# Mutations at an antibody interface with Corynebacterium glutamicum acylphosphatase

Target acylphosphatase: MEKVRLTAFVHGHVQGVGFRWWTTSQARELKLAGSASNLSDGRVCVVAEGPQTQCEELLRRLKENPSSYRRPGHVDTVIEQWGEPRDVEGFVER

Starting antibody Fv: VH: EVQLVESGGGLVQPGRSLRLSCTASGFTFSNDFMDWVRQAPGKGLEWVAEIRGAGSRHHTEYAESVKGRFTISRDDSKSIVYLQMNSLRTEDTALYYCTRNDFAALYYPDYEYDIVWGKGTTVTVSS VL: DIQMTQSPSSVSASVGDRVTITCRASQSVGIFLNWYQQKPGKAPKLLIYKASNLQSGVPSRFSGSGSGTDFTLTISSLQPEDFASYFCQQDYKVPGTFGGGTKVEME

Folding the sequences together gives this model.
Amino acid sequence: MEKVRLTAFVHGHVQGVGFRWWTTSQARELKLAGSASNLSDGRVCVVAEGPQTQCEELLRRLKENPSSYRRPGHVDTVIEQWGEPRDVEGFVER
Amino acid sequence: EVQLVESGGGLVQPGRSLRLSCTASGFTFSNDFMDWVRQAPGKGLEWVAEIRGAGSRHHTEYAESVKGRFTISRDDSKSIVYLQMNSLRTEDTALYYCTRNDFAALYYPDYEYDIVWGKGTTVTVSS
Amino acid sequence: DIQMTQSPSSVSASVGDRVTITCRASQSVGIFLNWYQQKPGKAPKLLIYKASNLQSGVPSRFSGSGSGTDFTLTISSLQPEDFASYFCQQDYKVPGTFGGGTKVEME
């Protein structure tokens, strides 16, 4: 399985609503490593590492409006970047 | 104490309409997800519709079996959820429950989660 | 939709028996599975949330286990008030689908 790194910047009503915990739950179900971190400008930065298909599915769930996975809050915009894995372990909130 | 009371059920002929109401008390209504779940006589539970809280811009979802015929709505100032049921069919005959879901609690570790159910209101669709 | 297959559909048991009910999801739902008890003429009552967390006020003879696709509700020593129907529900993905139910009845 080829591993990739997804970095997604998520803007909307995404802080203080359970969004990072939701993202963590989704990523763990997809067997992805990484993190979800609040940024000072109100965005959440989601980093995910794992198979490309699983990272693409996480990204699809982040962009989906309306969410079929009961995503809390509201997502306005997701800007993604793809890169090389850094071999992180586990998925955490920051 | 959290309470949900449904009303508006009754006997109607196929093709007619009914509007159900669910009155909520004892919690902050505007932030919670509210659902309708139905149970046909002697049958299991079937999810019908959901309306999300103000933080999710009152987004709605519907079961495929009712899409296009039923409309869920809410009036946060009155703490009421509505289910407008149009073009009723005999298979819509059921006891209709309103439920309250604290979905923020679902995703937090160690936070106690609860789902509150009303007592239900009966809808009978027959000739 | 995620299909929830619950078994058995009914079980005849006596007070004191150990009763085991299973629920299988057509795809993974993680730990996002609830168990309900429903007595005739009453609304369902939440027993277990997130697969294994006992709701406040529910007796400790009830327990839940599992993750992913396979889940189990266990009543360790059946009491007279436990004769009822039991339902699982996933709340991972919309729609939050229910199992077909298991009726636990007196032998």
């Amino acid at each position: 399985m080829e591993k990739v790194r997804l970095t997604a910047f998520v803007h909307g009503h995404v802080q203080g609503v359970g969004f990072r915990w939701w993202t963590t739950s989704q990523a763990r179900e997809l067997k992805l490593a990484g993190s979800a971190s609040n940024l000072s400008d109100g965005r959440v930065c989601v980093v995910a590492e794992g198979p490309q298909t699983q990272c693409e599915e996480l990204l699809r769930r982040l962009k989906e409006n309306p969410s079929s996975y009961r995503r809390p809050g509201h997502v306005d915009t997701v800007i993604e970047q793809w890169g090389e894995p850094r071999d992180v372990e586990g998925f955490v909130e920051r | 104490e959290v309470q949900l009371v449904e009303s508006g059920g009754g006997l109607v002929q196929p093709g007619r309409s009914l509007r159900l109401s669910c009155t909520a008390s004892g919690f902050t209504f505007s932030n919670d997800f509210m659902d309708w779940v139905r149970q046909a006589p002697g049958k299991g539970l079937e999810w019908v519709a959901e309306i999300r809280g103000a933080g999710s811009r009152h987004h709605t979802e519907y079961a495929e079996s009712v899409k296009g015929r039923f409309t869920i709505s809410r009036d946060d100032s009155k703490s009421i959820v509505y289910l407008q049921m149009n073009s009723l069919r005999t298979e819509d005959t059921a006891l209709y429950y309103c439920t309250r879901n604290d979905f923020a609690a679902l995703y937090y570790p160690d936070y106690e989660y609860d789902i509150v159910w009303g007592k239900g209101t009966t809808v009978t669709v027959s000739s | 939709d995620i299909q929830m297959t619950q078994s058995p559909s009914s079980v005849s048991a006596s007070v004191g028996d150990r009763v085991t009910i299973t629920c299988r999801a057509s795809q993974s739902v993680g730990i996002f599975l609830n168990w309900y008890q429903q007595k005739p003429g009453k609304a369902p009552k939440l027993l277990i949330y997130k697969a294994s967390n006992l709701q406040s006020g529910v007796p400790s003879r009830f327990s839940g286990s599992g993750s992913g696709t396979d889940f189990t509700l266990t009543i360790s020593s059946l009491q007279p008030e436990d004769f009822a129907s039991y339902f699982c529900q996933q709340d991972y993905k919309v729609p939050g689908t229910f199992g077909g139910g298991t009726k636990v009845e007196m032998e």

The starting design covered target helix residues W21, W22, S25, E29 and R61, the loop from P66 to G73, and nearby G18, H74 and D76. Numbering is sequential along each chain, and residues without a heavy-chain or light-chain label belong to the target. All structures and binding outcomes were computed from a model of the interface, not measured. Each variant was built on and compared with the working design, the best one up to that point.

## CDR-H2 and the light-chain loops

Heavy-chain R57→S removed an arginine that lay against H74, hydrogen-bonded to it and formed a salt bridge with D76. The mutation was predicted to be harmless but was not kept. Serine made no stable contact, suggesting that those interactions were dispensable.

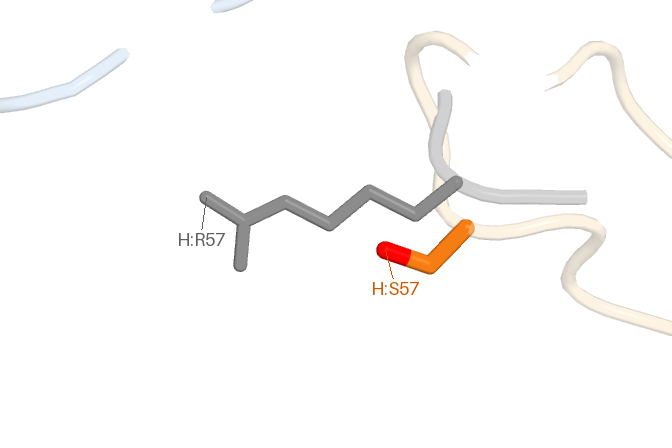
Heavy-chain R57→S, with the old side chain gray and the new one orange; target residues, blue in other close-ups, are too distant to appear. In every panel, a dashed line is a polar contact in that particular model; the text counts only contacts that most of the models share.

Light-chain K93→I replaced a lysine that touched S68 and Y69 and hydrogen-bonded to the latter. The calculation was indifferent, and lysine stayed. Isoleucine touched both residues without the hydrogen bond, so packing probably sufficed here.

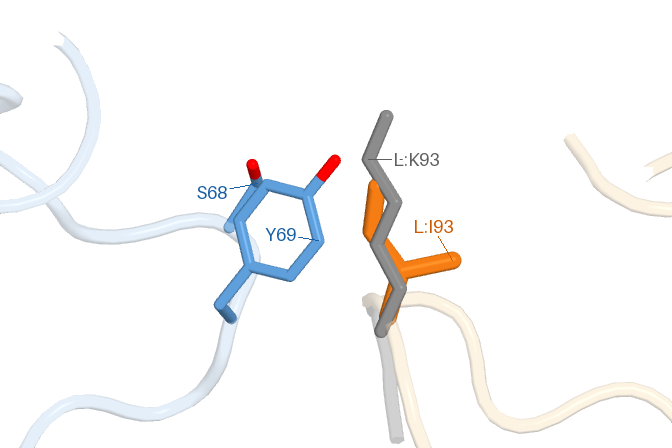
Light-chain K93→I beside target S68 and Y69.

Light-chain F32→E put a carboxylate in place of a ring resting on S25. It was strongly disfavored by the calculation. No reliable pose emerged, leaving no contacts to interpret, although partly burying a charge could have been costly.

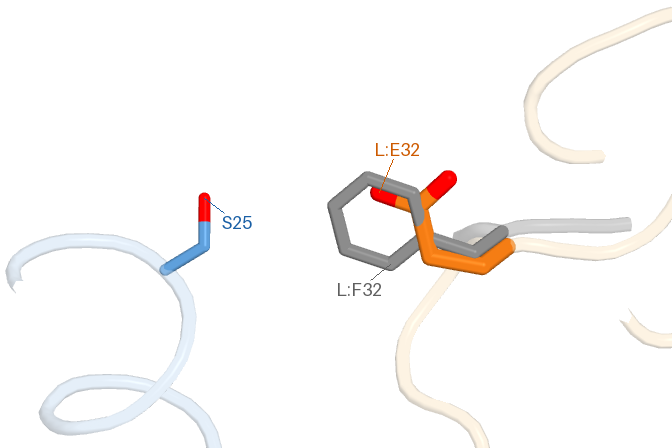
Light-chain F32→E with target S25.

Heavy-chain E50→W replaced a salt-bridge partner of R70 and was predicted to be harmful. Tryptophan lay against the arginine but could not offset its charge, which may explain the loss.

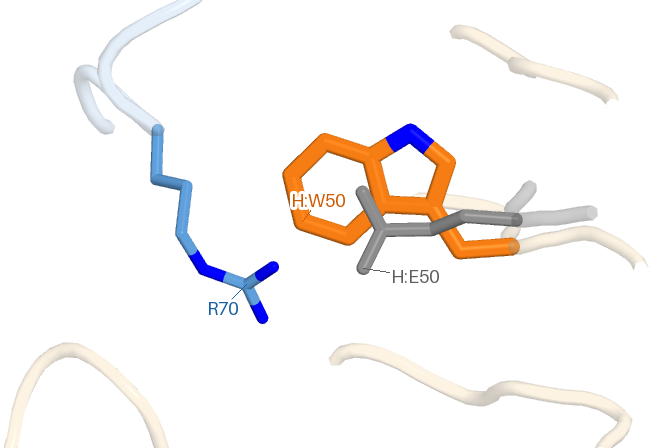
Heavy-chain E50→W with target R70.

One variant combined heavy-chain R57→G and Y108→S with light-chain F32→Y. The old residues contacted H74 and D76, G18 and W21, and S25, respectively. The set was predicted to be neutral, so the starting design remained. Glycine had no stable contact, serine retained only W21, and the new tyrosine hydrogen-bonded to S25, where a polar group seemed acceptable on an aromatic ring.

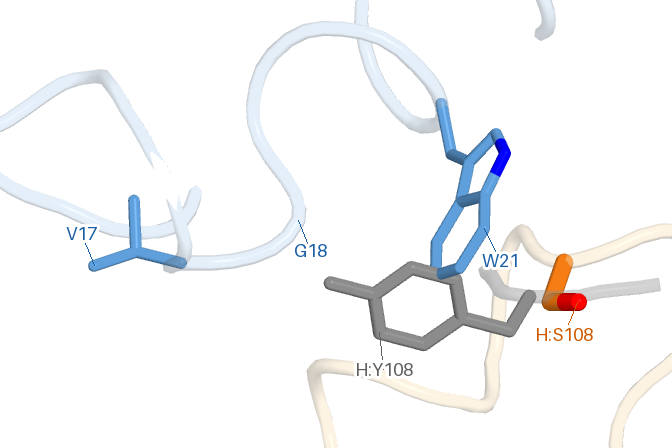
Heavy-chain Y108→S near target V17, G18 and W21.

Heavy-chain G55→D added a side chain where glycine had only grazed H13, G73 and H74. Strongly favored by the calculation, this variant became the working design. Aspartate hydrogen-bonded to H13 and packed against H13 and V17. A short polar side chain probably suited this underused patch, reaching the histidine with little added bulk.

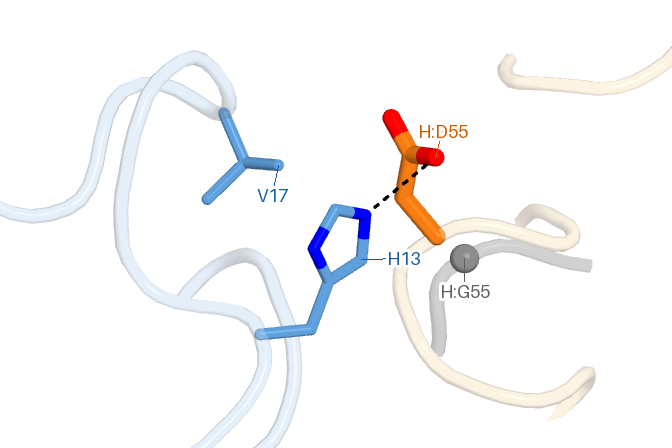
Heavy-chain G55→D with target H13 and V17.

Heavy-chain S56→Y and P109→Y replaced a serine bonded to the G73 backbone and a proline resting on W21. The pair was predicted to be very harmful. The first tyrosine traded the hydrogen bond for packing on P72 and G73, the second had no lasting contact, and heavy-chain D55 lost its bond to H13. Either crowding in CDR-H2 or loss of the rigid proline could have been responsible.

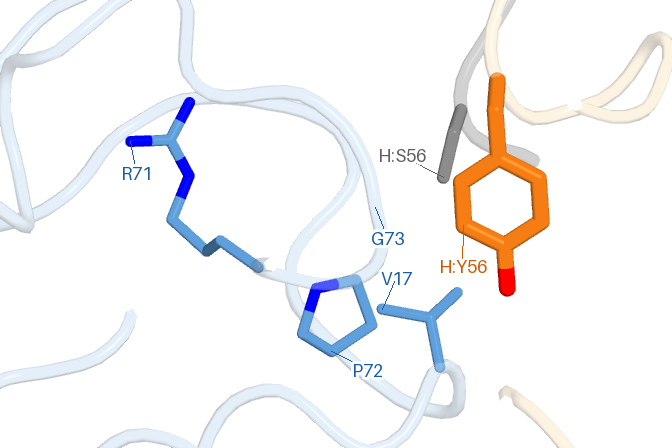
Heavy-chain S56→Y among target V17, R71, P72 and G73.

Heavy-chain D55→A and S56→N were combined with light-chain G30→V. The aspartate had engaged H13 and V17, the serine G73, and the glycine backbone E29. The calculation strongly disfavored this variant, and the pose shifted. Alanine only brushed G73 and H74, asparagine bonded to the R71 and G73 backbones, and valine leaned on E29. Losing the aspartate was a plausible cause, though the other mutations may have contributed.

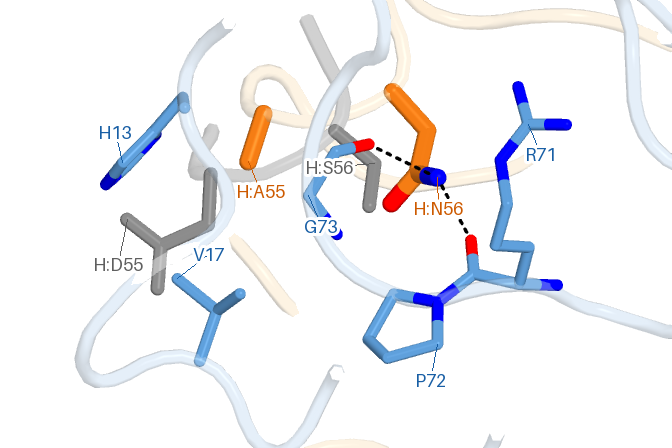
Heavy-chain D55→A and S56→N with target H13, V17 and R71 to G73.

## Around target R70 and H74

Heavy-chain F33→W, A54→K and F103→I changed two rings lying against R70 and an alanine with no stable contact. The combination was predicted to be helpful, and all three were carried forward. Tryptophan spanned R70 and R71, isoleucine met R70 and P72, and lysine found no partner. Heavy-chain Y107 also gained a hydrogen bond to the R70 backbone. Broader coverage of this loop probably helped, but no single mutation could be credited.

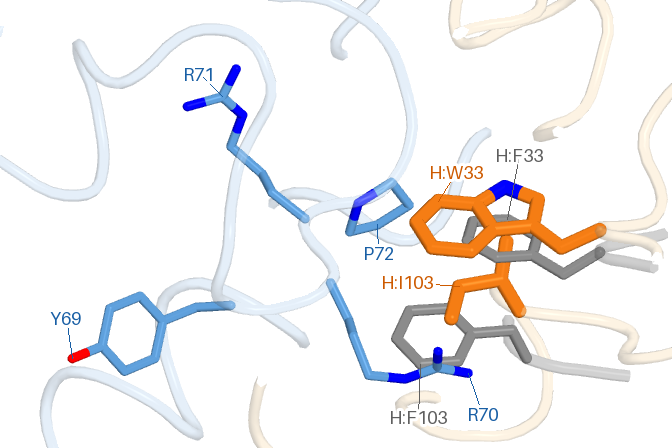
Heavy-chain F33→W and F103→I along target Y69 to P72.

Heavy-chain R57→S, A104→I and Y108→V altered an arginine on H74, an alanine skimming V17 and G18, and a tyrosine on G18 and W21. Predicted binding hardly moved, and the variant was dropped. Serine hydrogen-bonded to H74, isoleucine reached V17, and valine kept only W21, so small gains and losses may have cancelled.

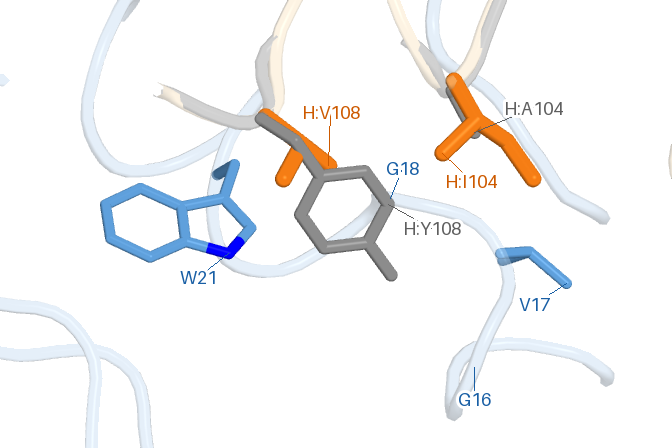
Heavy-chain Y108→V and A104→I near target G16 to G18 and W21.

Heavy-chain R57→Y, at the H74 contact, was paired with light-chain G96→L, where glycine had no stable partner. The pair was slightly favored by the calculation and entered the working design. Tyrosine maintained the packing on H74, while leucine reached R70. Further enclosure of that arginine might explain the small gain, but neither mutation was tested alone.

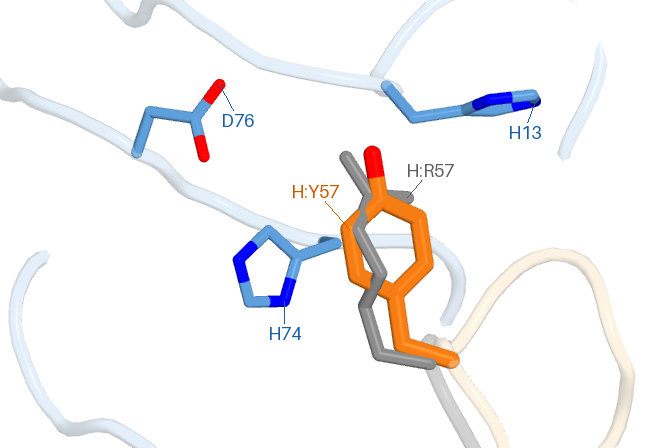
Heavy-chain R57→Y with target H13, H74 and D76.

Heavy-chain Y57→N and light-chain K93→L replaced residues touching H74 and the S68–Y69 pair, respectively. They were predicted to be harmless but were not adopted. Both new side chains kept those contacts, which apparently required no particular chemistry.

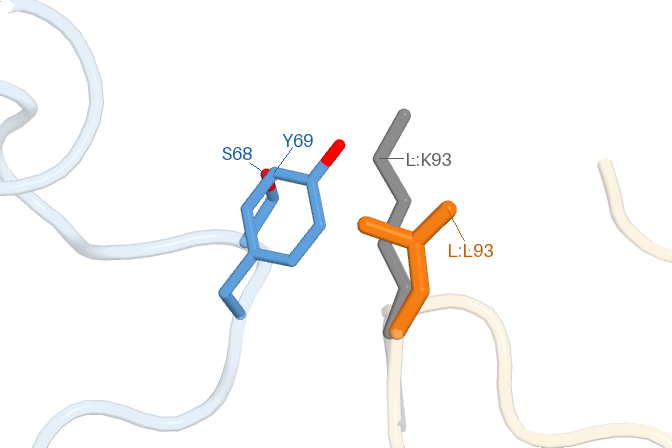
Light-chain K93→L beside target S68 and Y69.

## CDR-H3 and the surrounding loops

Heavy-chain D35→W and Y107→M replaced an aspartate at the fringe of R70 and a tyrosine that contacted W21, W22 and P72 and bonded to the R70 backbone. This variant was disfavored by the calculation. Tryptophan still scarcely reached R70, and methionine lay against V17, G18 and W21. Losing the aromatic bridge between helix and loop, or the negative charge near R70, could account for the result.

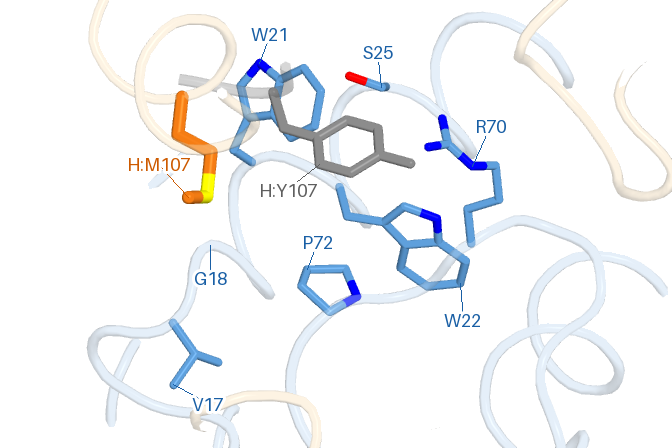
Heavy-chain Y107→M among target V17, G18, W21, W22, R70 and P72.

Heavy-chain H59→Y and I103→W enlarged a histidine on P66 and an isoleucine by then only grazing R70 and P72. The calculation showed no preference, and neither was kept. Tyrosine added a hydrogen bond to H74, while tryptophan contacted W21 and R70 and bonded to the R70 backbone. Heavy-chain Y107 lost its own bond to that backbone, suggesting an exchange of contacts with no net gain.

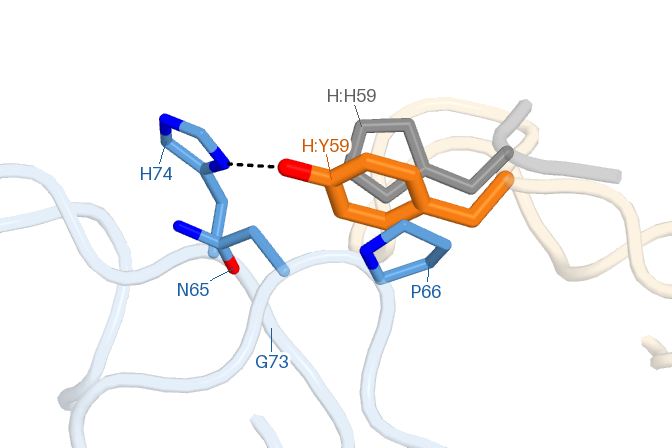
Heavy-chain H59→Y with target N65, P66, G73 and H74.

Light-chain D91→L changed a residue whose backbone hydrogen-bonded to R70. It was predicted to be harmless, though aspartate stayed. Leucine preserved the bond, presumably because it did not depend on the side chain.

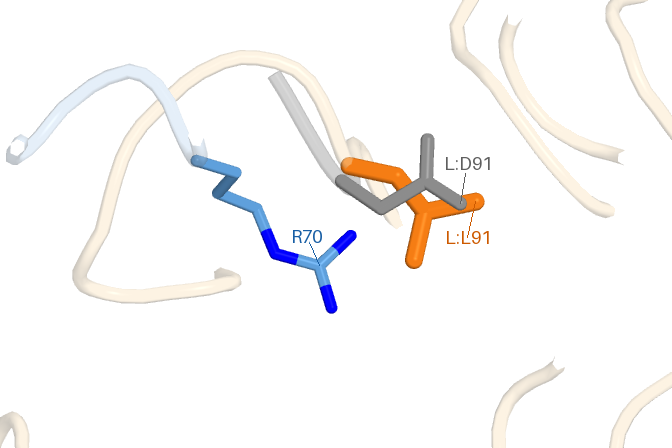
Light-chain D91→L with target R70.

Heavy-chain Y107→W and Y108→L replaced the tyrosine bridging W21 and W22 to R70 and P72, and its neighbor on G18 and W21. With predicted binding about level, both tyrosines remained. Tryptophan preserved the bridge and extended to S25, while leucine retained W21. Another large aromatic thus seemed able to fill the bridging role.

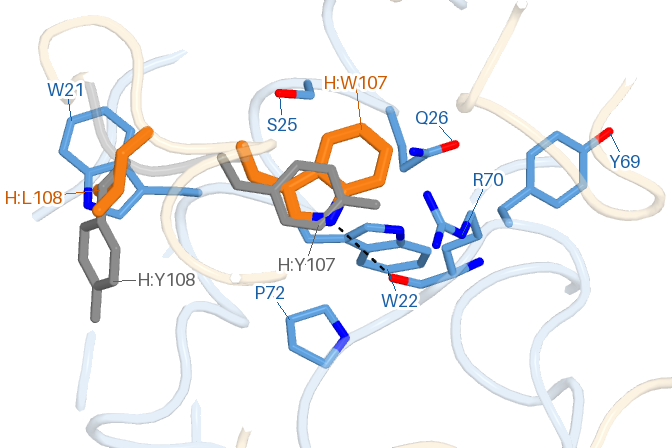
Heavy-chain Y107→W and Y108→L among target W21, W22, S25, R70 and P72.

## The H74 edge

Heavy-chain Y57→R and Y108→S came with light-chain G30→I. The first tyrosine had rested on H74 and the second on G18 and W21, while glycine just reached E29. The set was predicted to be neutral and was left aside. Arginine restored bonds to H74 and D76, and isoleucine met S25 and E29. These gains may have been offset as serine gave up G18 and light-chain S28 lost its bond to E29.

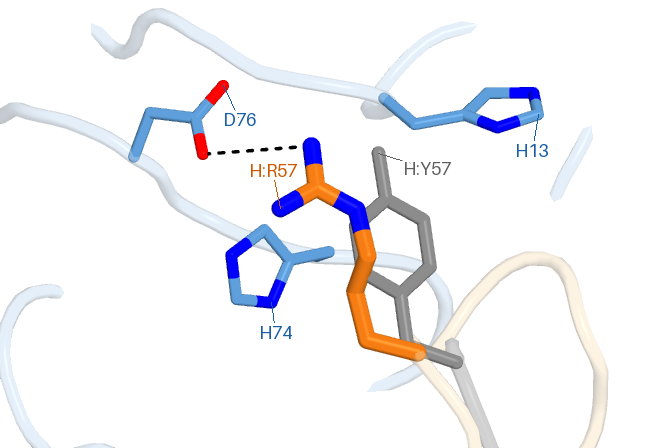
Heavy-chain Y57→R with target H13, H74 and D76.

Heavy-chain Y57→R was also paired with heavy-chain A104→G, altering the H74 packing and a marginal V17 contact. The calculation rated this about equal, and the working design stood. Arginine again bonded to H74 and D76, and glycine stayed near V17. The salt bridge appeared to add little, perhaps because water competed for both charges.

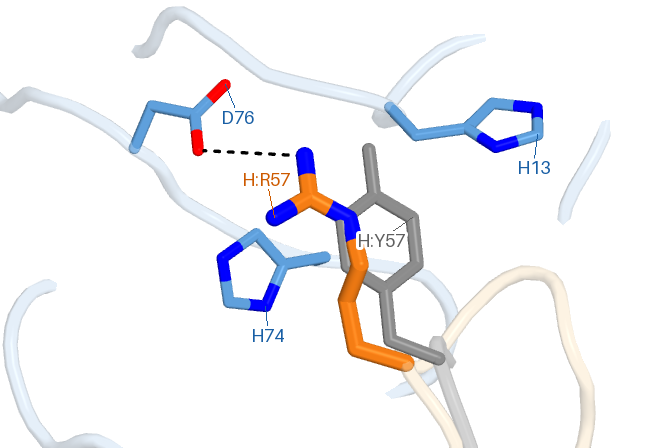
Heavy-chain Y57→R near target H13, H74 and D76.

Heavy-chain Y57→S and light-chain D91→R changed the ring on H74 and the residue whose backbone bonded to R70. The pair was predicted to be harmless but was not retained. Serine touched and hydrogen-bonded to H74, while the new arginine placed a like charge close to R70. The contacts did not explain why this was tolerated.

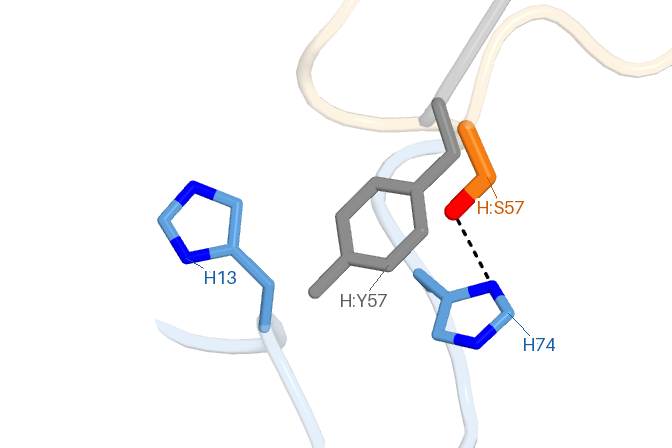
Heavy-chain Y57→S with target H13 and H74.

## The interface as a whole

The best design carried heavy-chain F33→W, A54→K, G55→D, R57→Y and F103→I with light-chain G96→L. The calculation strongly favored it over the start and gave a confident interface.

Final Fv: VH: EVQLVESGGGLVQPGRSLRLSCTASGFTFSNDWMDWVRQAPGKGLEWVAEIRGKDSYHHTEYAESVKGRFTISRDDSKSIVYLQMNSLRTEDTALYYCTRNDIAALYYPDYEYDIVWGKGTTVTVSS VL: DIQMTQSPSSVSASVGDRVTITCRASQSVGIFLNWYQQKPGKAPKLLIYKASNLQSGVPSRFSGSGSGTDFTLTISSLQPEDFASYFCQQDYKVPLTFGGGTKVEME

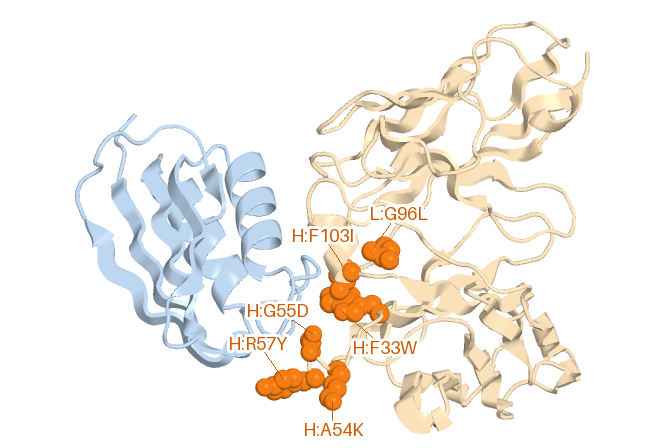
The final complex, with the target pale blue, the binder pale orange and side chains differing from the start as orange spheres.

The predictions favored aspartate at heavy-chain 55 against H13 and V17, the clearest single gain. They also favored surrounding R70 with an acidic partner at heavy-chain 50 and hydrophobic side chains such as heavy-chain W33 and light-chain L96, although these two were tested only in combinations. The target helix appeared to suit aromatic residues at light-chain 32 and heavy-chain 107, the latter also reaching the R70 loop. Heavy-chain 57 and 108 and light-chain 91 and 93 accepted varied side chains, and extra contacts alone did not ensure better predicted binding.

The predictions argued against glutamate at light-chain 32 and against trading heavy-chain E50 for a bulky neutral ring. Less certainly, because the mutations came in groups, they argued against removing heavy-chain D55, placing tyrosines at heavy-chain 56 and 109, or losing heavy-chain D35 together with the ring at heavy-chain 107.